The target is a glutaredoxin family protein from Rheinheimera, or possibly one domain of it.

Target sequence: MSRFLFGTWVRNYGAYLLCVLLLAFSAYSYFSRNQDVELMVTGDFSHFGVSAKTPVVIYTSEHCAYCKALKHDLQQLKLDYKDISLQSDPEQFAILKAAELEVVPVVFIADTRLVGYNQQLTRQILAEKGLISLL

Starting nanobody, numbered sequentially along the chain: DVQLVESGGGVVQPGGSLRLSCVASGYTSDIFLMGWYRQAPGKEREKVAHIYSFGDTDYADSAKGRFTISRDESKNTVYLQMNSLRPEDTAAYYCRAVKYGSPVSYWGQGTLVTVSS

Computed backbone of the complex, before any changes:
Amino acid sequence: MSRFLFGTWVRNYGAYLLCVLLLAFSAYSYFSRNQDVELMVTGDFSHFGVSAKTPVVIYTSEHCAYCKALKHDLQQLKLDYKDISLQSDPEQFAILKAAELEVVPVVFIADTRLVGYNQQLTRQILAEKGLISLL
Amino acid sequence: DVQLVESGGGVVQPGGSLRLSCVASGYTSDIFLMGWYRQAPGKEREKVAHIYSFGDTDYADSAKGRFTISRDESKNTVYLQMNSLRPEDTAAYYCRAVKYGSPVSYWGQGTLVTVSS
């Protein structure tokens, strides 16, 4: 009796485990793709200081490893950018605080806002806005 | 993830003091700031104070001079010392944490502060 029920139990949990793994993979794939949607927003961000003359504006803080990596990448790309630092530019940084986006880094590229630093996504958006070439 | 548990709320007379505590647990190594917010009945949630991972602090105008945010890193705990309490300070007080590079805020369940005679 217990071996028969155990065999059915193992078969059912095997199918259950496969379903759980597929759901976890689907959730991971969903988060990876929809993370960009939550982490990437399009709109009018002119009040954060981005414009045609200053198409890349970043909001940063000292002691921020993501901020350092972002600046390094932008410098490697030889891009001009405006860095609004919490420590150096507290009045301008307060605009981000008022929008309840008090997180670093925040990257504005033309009409696009990115939260955090993802090199591939950042470079893709820069290319889409004509600021770099992905050759 | 980060879990936040507030404590220290209660009923106090005008002019009194309370100290709120917020204990952080879980994956706390990448916290950029922690802070206190409050929400009075029928009002929107508002910032009270922030403390950054590098030690700097930031206060709402309503808190300046009366409230002090501080941190004990050995206990993963942030405090809000509230002095000279007024009936207008009556609210649910919430702890918030924000990590570097993430748009996600972590919130506690809140602790109630009532200032009444």

All structures here are computed rather than measured, so every effect on binding is a prediction.

## Variant 1: F32L, L33E

Mutating CDR1 with F32L and L33E is predicted to impair binding severely. In the starting design, F32 lies against target S61, L86, E102, V103 and V104, and L33 rests on target E102. The variant cannot be placed reliably. A smaller side chain at 32 and an acid beside the target's glutamate are both plausible liabilities.

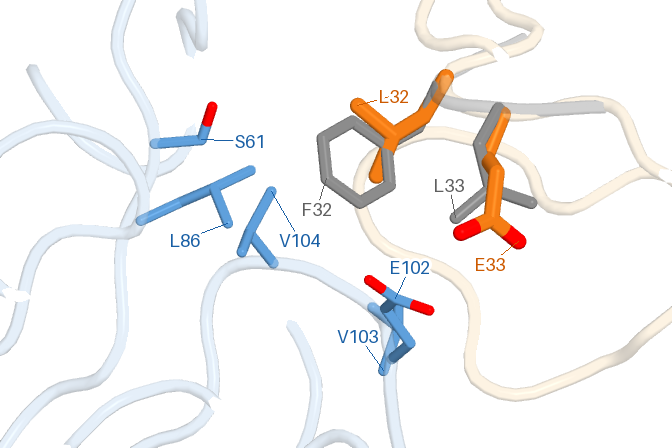
F32L and L33E overlaid on the earlier pose near target S61, L86 and E102, with old side chains gray, new ones orange and target residues blue. Here and below, any dashes link polar atoms that lie close in one sampled model; a bond that most other predictions lack is treated as absent in the text.

## Variant 2: H50K, S105Y

With H50K in CDR2 and S105Y in CDR3, the nanobody is expected to be a stronger binder. The histidine's hydrogen bond to target E102 gives way to a lysine salt bridge. Where serine made no lasting contact, Y105 meets target D36 and V37 and hydrogen-bonds to the backbone of target E100. The pose also shifts. Either mutation may contribute, and the pair becomes the incumbent.

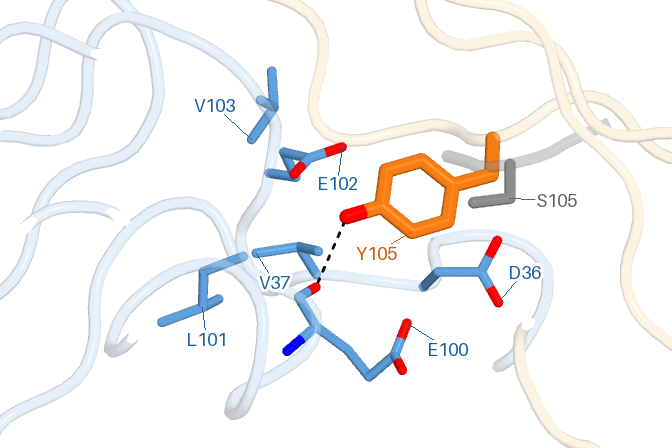
S105Y beside target D36, V37 and E100.

## Variant 3: D58P, R96N, Y105W

Together, D58P, R96N and Y105W are predicted to impair binding greatly, and no credible pose emerges. In the incumbent, D58 and R96 only graze target K97 and E102, but each faces an opposite charge. The mutations remove both charges along with the hydroxyl of Y105, so the cause remains open.

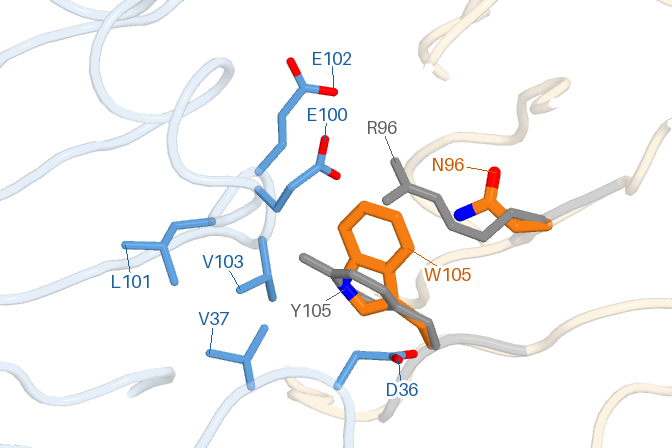
Y105W and R96N overlaid on the earlier pose near target D36, V37, E100 and E102.

## Variant 4: Y100E

Y100E, in CDR3, is expected to give a weaker binder. The tyrosine covers target H63, C64, Y66 and V104. Glutamate retains only C64 among these, while adding a hydrogen bond to the backbone of target A65. In this version of the loop, that bond apparently does not repay the lost packing.

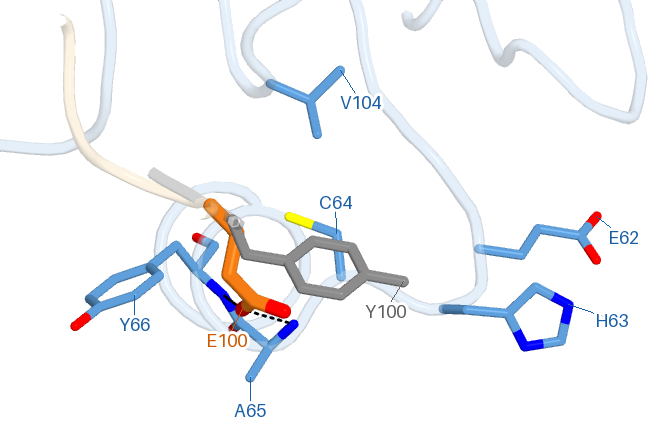
Y100E among target H63, C64, A65, Y66 and V104.

## Variant 5: F32T, F54Y, Y100L

The combination of F32T, F54Y and Y100L is predicted to impair binding sharply. It removes the rings at 32 and 100, which both reach target V104, and adds a hydroxyl to the ring resting on target L86. Reduced nonpolar coverage is a likely cause, though the variant has no dependable pose to confirm it.

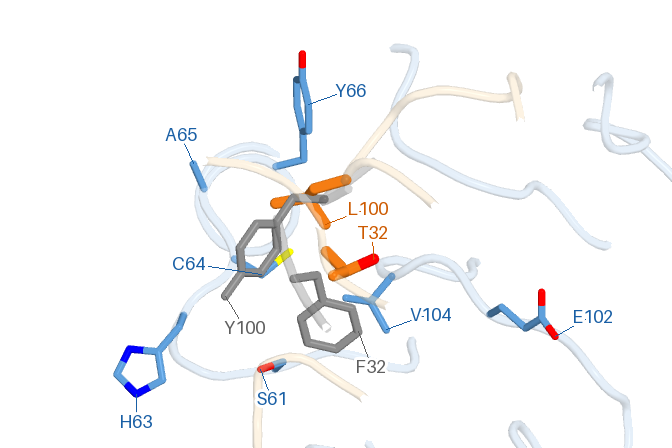
Y100L and F32T near target S61, C64, Y66 and V104.

## Variant 6: K50H, S102G, Y105S

A weaker binder is expected from K50H, S102G and Y105S, which undo variant 2 and add a glycine to CDR3. H50 trades the salt bridge with target E102 for a hydrogen bond, and S105 merely brushes target D36. Binder position 102 stays peripheral. New salt bridges from binder K47 and R96, to target E102 and D36 respectively, seem not to compensate.

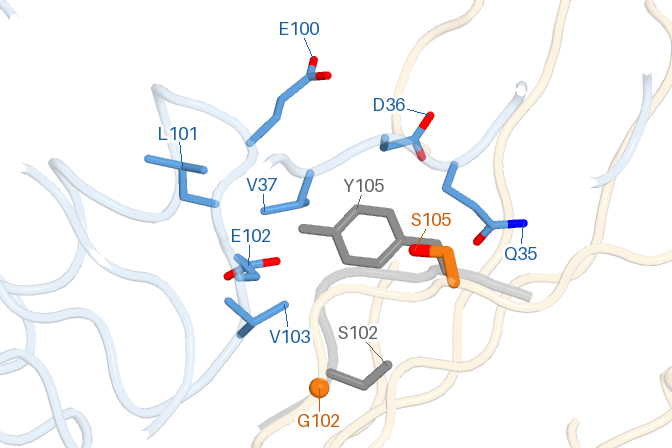
Y105S and S102G near target D36, V37, E100 and V103.

## Variant 7: L33F

The single CDR1 mutation L33F is predicted to improve binding. Leucine now scarcely reaches target E102, whereas phenylalanine packs against it. Binder F54 also gains target H63, while K50 loses its packing on target E102 and P103 leaves target L39. The benefit may come from the ring or from this resettling. F33 is carried forward.

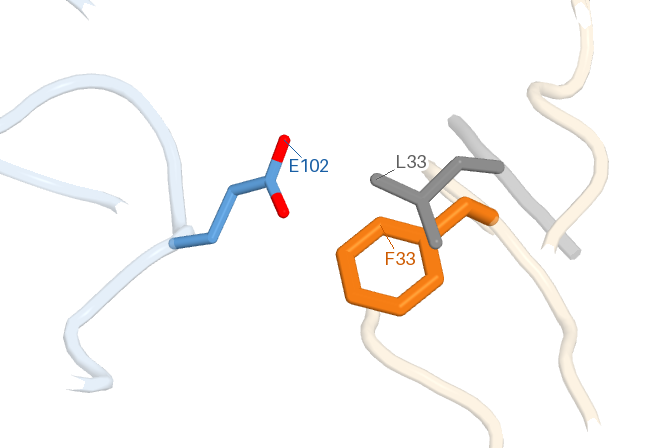
L33F beside target E102.

## Variant 8: F33V, V98S, S102V

F33V, V98S and S102V yield what is expected to be a stronger binder. V33 largely withdraws from target E102, so a ring there is dispensable. S98 exchanges packing on target V103 for a hydrogen bond to the backbone of target E102, while binder V102 remains marginal. Binder R96 gains a salt bridge with target E100, and Y105 a backbone hydrogen bond with target Q35. These polar links may explain the gain, and all three mutations enter the incumbent.

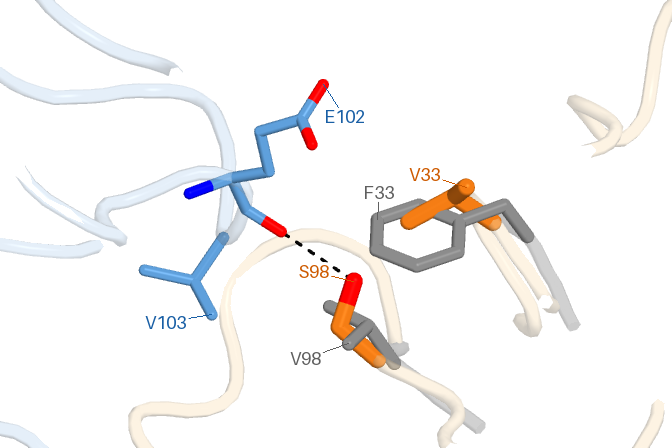
V98S and F33V beside target E102 and V103.

## Variant 9: F54T, Y100D

Pairing F54T with Y100D is predicted to impair binding markedly. F54 lies against target H63 and L86, but threonine only skims target L86 and Q87. The short aspartate at 100 keeps target C64 and loses target V104. Both side chains probably lack the reach to cover these surfaces.

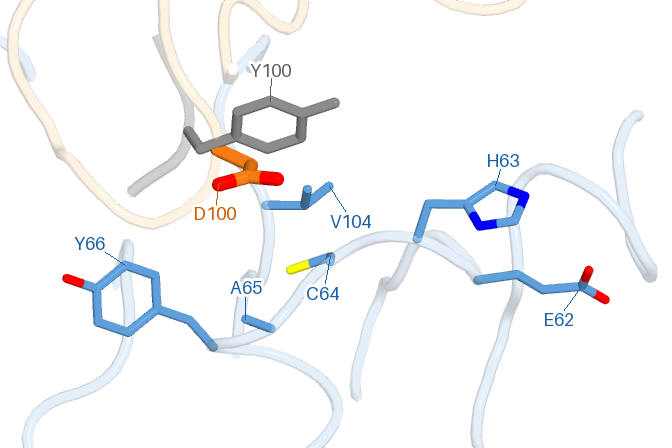
Y100D near target C64 and V104.

## Variant 10: V33T, S98L, V104L

The variant with V33T, S98L and V104L is expected to be a much weaker binder. L98 packs against target E102 and V103 but cannot make serine's hydrogen bond. T33 has no stable contact, and binder L104 only grazes target N34 and Q35. Binder P103 also loses target V115, and Y105 its backbone bond to target Q35, suggesting that the added bulk unseats CDR3.

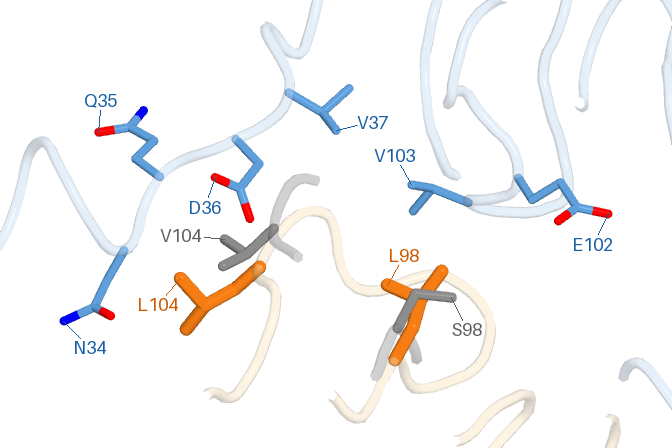
V104L and S98L near target N34, Q35, E102 and V103.

## Variant 11: K99I, Y100E, G101Q

Changing three consecutive CDR3 residues, K99I, Y100E and G101Q, is predicted to improve binding. Q101 preserves glycine's backbone hydrogen bond with target V104, adds packing against target Y66, G116 and Y117, and hydrogen-bonds to the Y117 backbone. I99, like the lysine, hardly meets target V103.

Unlike in variant 4, glutamate at 100 keeps the contacts of the tyrosine it replaces, by now just target C64 and V104. Glutamine's reach is the likeliest source of the gain, although it is not tested alone. This variant becomes the incumbent.

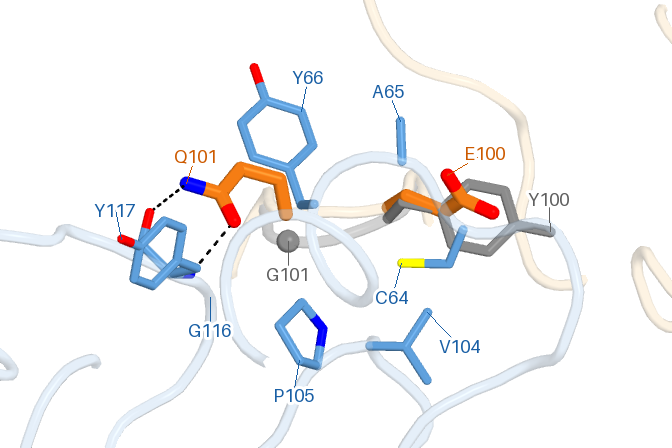
G101Q and Y100E among target C64, Y66, V104, G116 and Y117.

## Variant 12: S29F

S29F, in CDR1, is expected to make a far weaker binder. Phenylalanine packs against target Y66, which serine only brushes. However, binder F54 loses target S61, and Y105 loses its packing and backbone bond with target Q35. Accommodating the ring may therefore disturb more valuable contacts elsewhere.

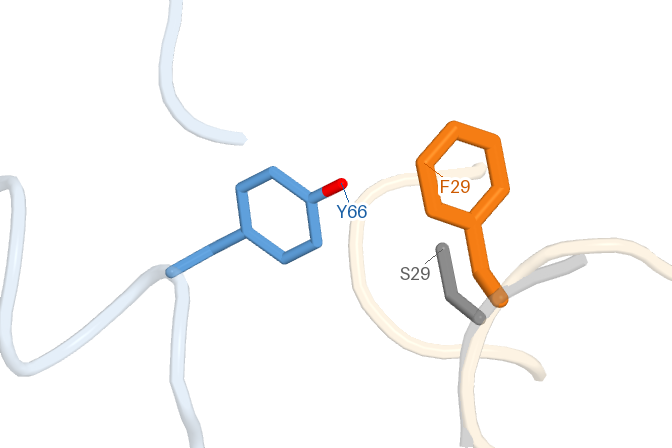
S29F beside target Y66.

## Variant 13: Q101F, Y105Q

Q101F and Y105Q are predicted to impair binding heavily, leaving no trustworthy pose. Phenylalanine has no side-chain group to bond with the backbone of target Y117. Glutamine at 105 lacks the ring that now spans target Q35, V37, E100 and E102. Either loss could be decisive.

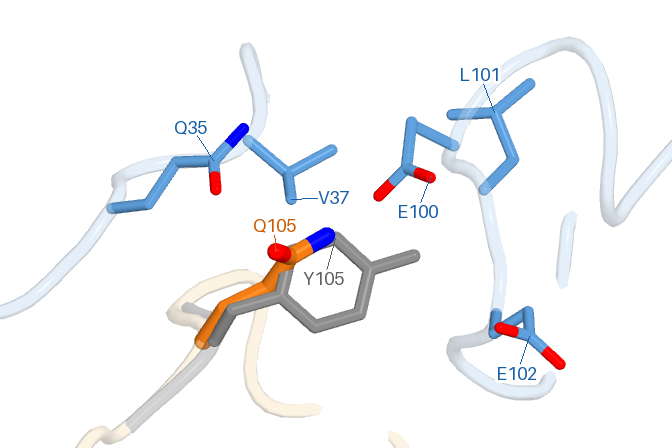
Y105Q overlaid on the earlier pose near target Q35, V37, E100 and E102.

## Variant 14: F32L, Y52W, V104I

With F32L, Y52W and V104I, predicted binding is essentially unchanged. L32 gives up target S61, L86 and F93 but keeps target E102 and V104 and adds V103. W52 preserves tyrosine's packing on target F93, K97 and E102 without its hydrogen bond to E102. Binder position 104 stays marginal. These conservative mutations appear tolerable together, but the incumbent stays.

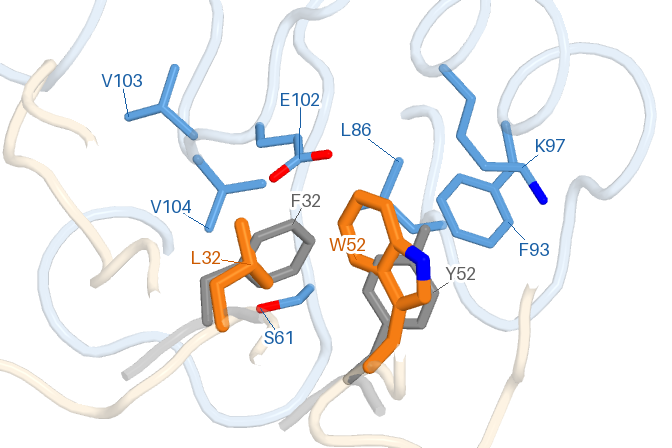
F32L and Y52W near target L86, F93, K97 and E102.

## Variant 15: F32L, Y52D, D58S

A much weaker binder is expected when F32L accompanies Y52D and D58S. D52 forms a salt bridge with target K97, but S58 loses the one that D58 made, and the tyrosine's packing disappears. The pose shifts, leaving L32 against only target V103. Since variant 14 tolerates F32L, the CDR2 mutations are the likelier cause.

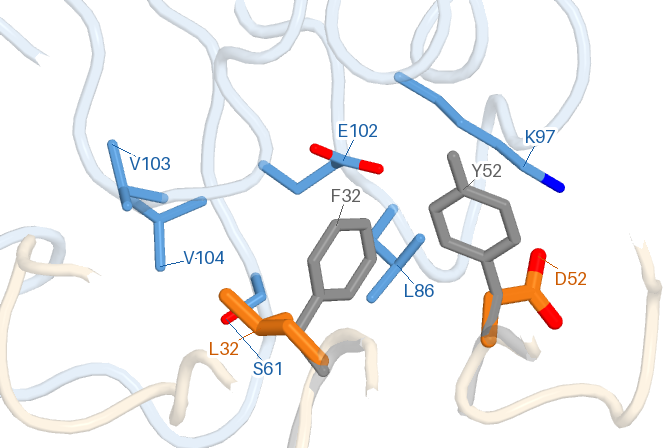
F32L and Y52D near target L86, K97 and V103, with the old binder overlaid on the new pose.

## Variant 16: Y106E

On its own, Y106E at the end of CDR3 is predicted to impair binding substantially. Tyrosine rests against target N34, whereas glutamate finds no steady partner. Binder R96 also loses its salt bridge with target E100, and Y52 its packing on target K97. The ring may help position the loop, and an acid may be unwelcome near the target's D36.

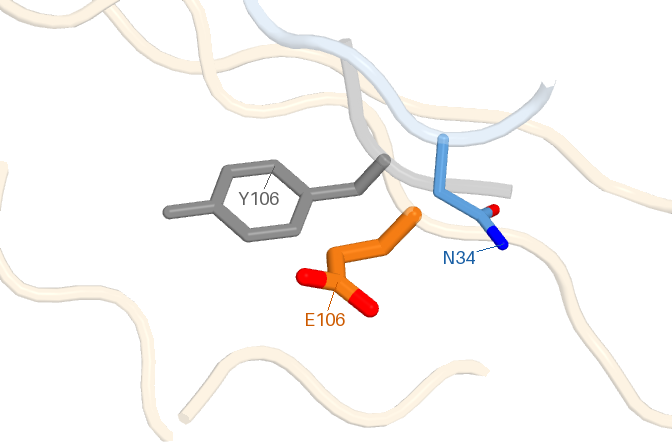
Y106E beside target N34.

## Variant 17: S29W, Y52R, P103G

S29W, Y52R and P103G are expected to produce a far weaker binder, with no reliable pose. Tryptophan adds bulk at 29, and arginine brings positive charge toward target K97. Glycine removes the proline ring that lies against target V37 and V115, probably loosening CDR3. Their separate effects cannot be distinguished.

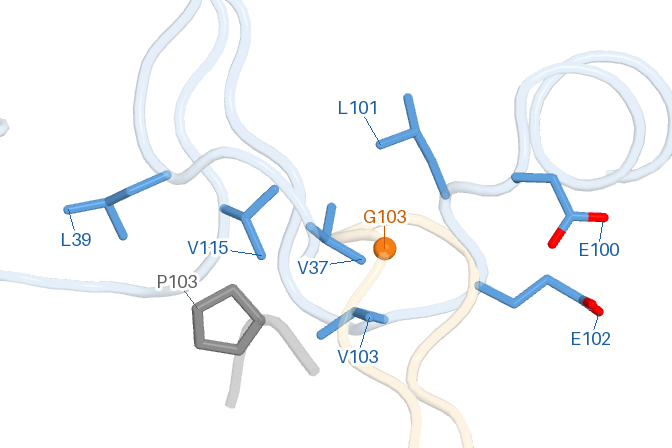
P103G overlaid on the earlier pose near target V37 and V115.

## Variant 18: Y52K, D58Y, R96N

Combining Y52K, D58Y and R96N is predicted to impair binding drastically, and the variant cannot be positioned with confidence. The mutations remove the salt bridges from D58 to target K97 and from R96 to target E100 and E102. They also put a lysine opposite target K97, so mismatched charge is a reasonable explanation.

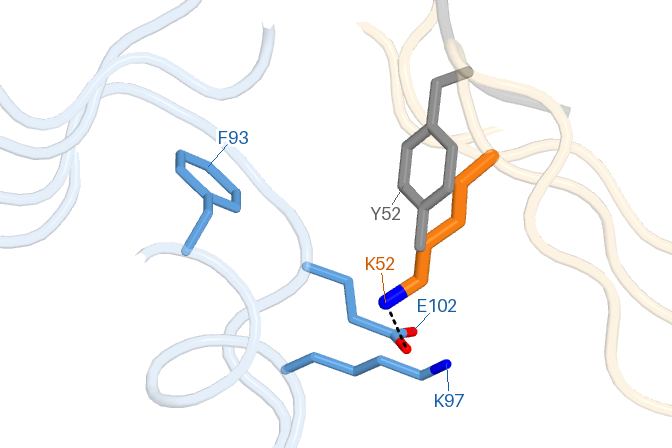
Y52K overlaid on the earlier pose near target F93, K97 and E102.

## The final design and the target's preferences

Variant 11 is the best design overall. It carries L33V, H50K, V98S, K99I, Y100E, G101Q, S102V and S105Y, has a confidently modelled interface, and is expected to be a much stronger binder than the starting nanobody.

Final sequence: DVQLVESGGGVVQPGGSLRLSCVASGYTSDIFVMGWYRQAPGKEREKVAKIYSFGDTDYADSAKGRFTISRDESKNTVYLQMNSLRPEDTAAYYCRASIEQVPVYYWGQGTLVTVSS

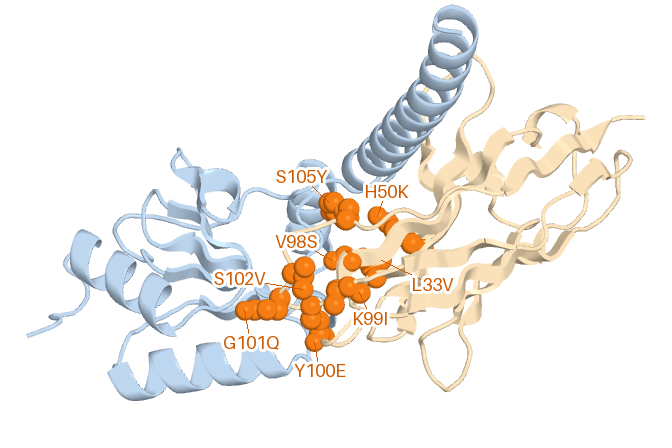
The final complex, with the target pale blue, the binder pale orange and side chains that differ from the start shown as orange spheres.

The predictions favor a binder that pairs complementary charges with broad packing. Basic residues at 50 and 96 meet target E102, with R96 also reaching target E100, while D58 meets target K97. Aromatic rings at 32, 52 and 54 cover the surface around target L86 and F93, although leucine at 32 and tryptophan at 52 are tolerated together.

In CDR3, the favored side chains are a small hydrogen-bonding serine at 98 and glutamine at 101, which reaches target Y66 and Y117. Beside that glutamine, glutamate at 100 suffices to cover target C64 and V104. Proline at 103 and tyrosine at 105 hold the loop along target Q35 and V37, while Y106 and framework W107 rest on target N34.

The predictions argue most directly against a bulky ring at 29 and an acid at 106. Mutations tested only in combination also suggest avoiding charge at 52, short polar residues at 32 or 54, and the loss of R96, D58 or Y105. An added contact appears worthwhile only if the more important existing ones survive it.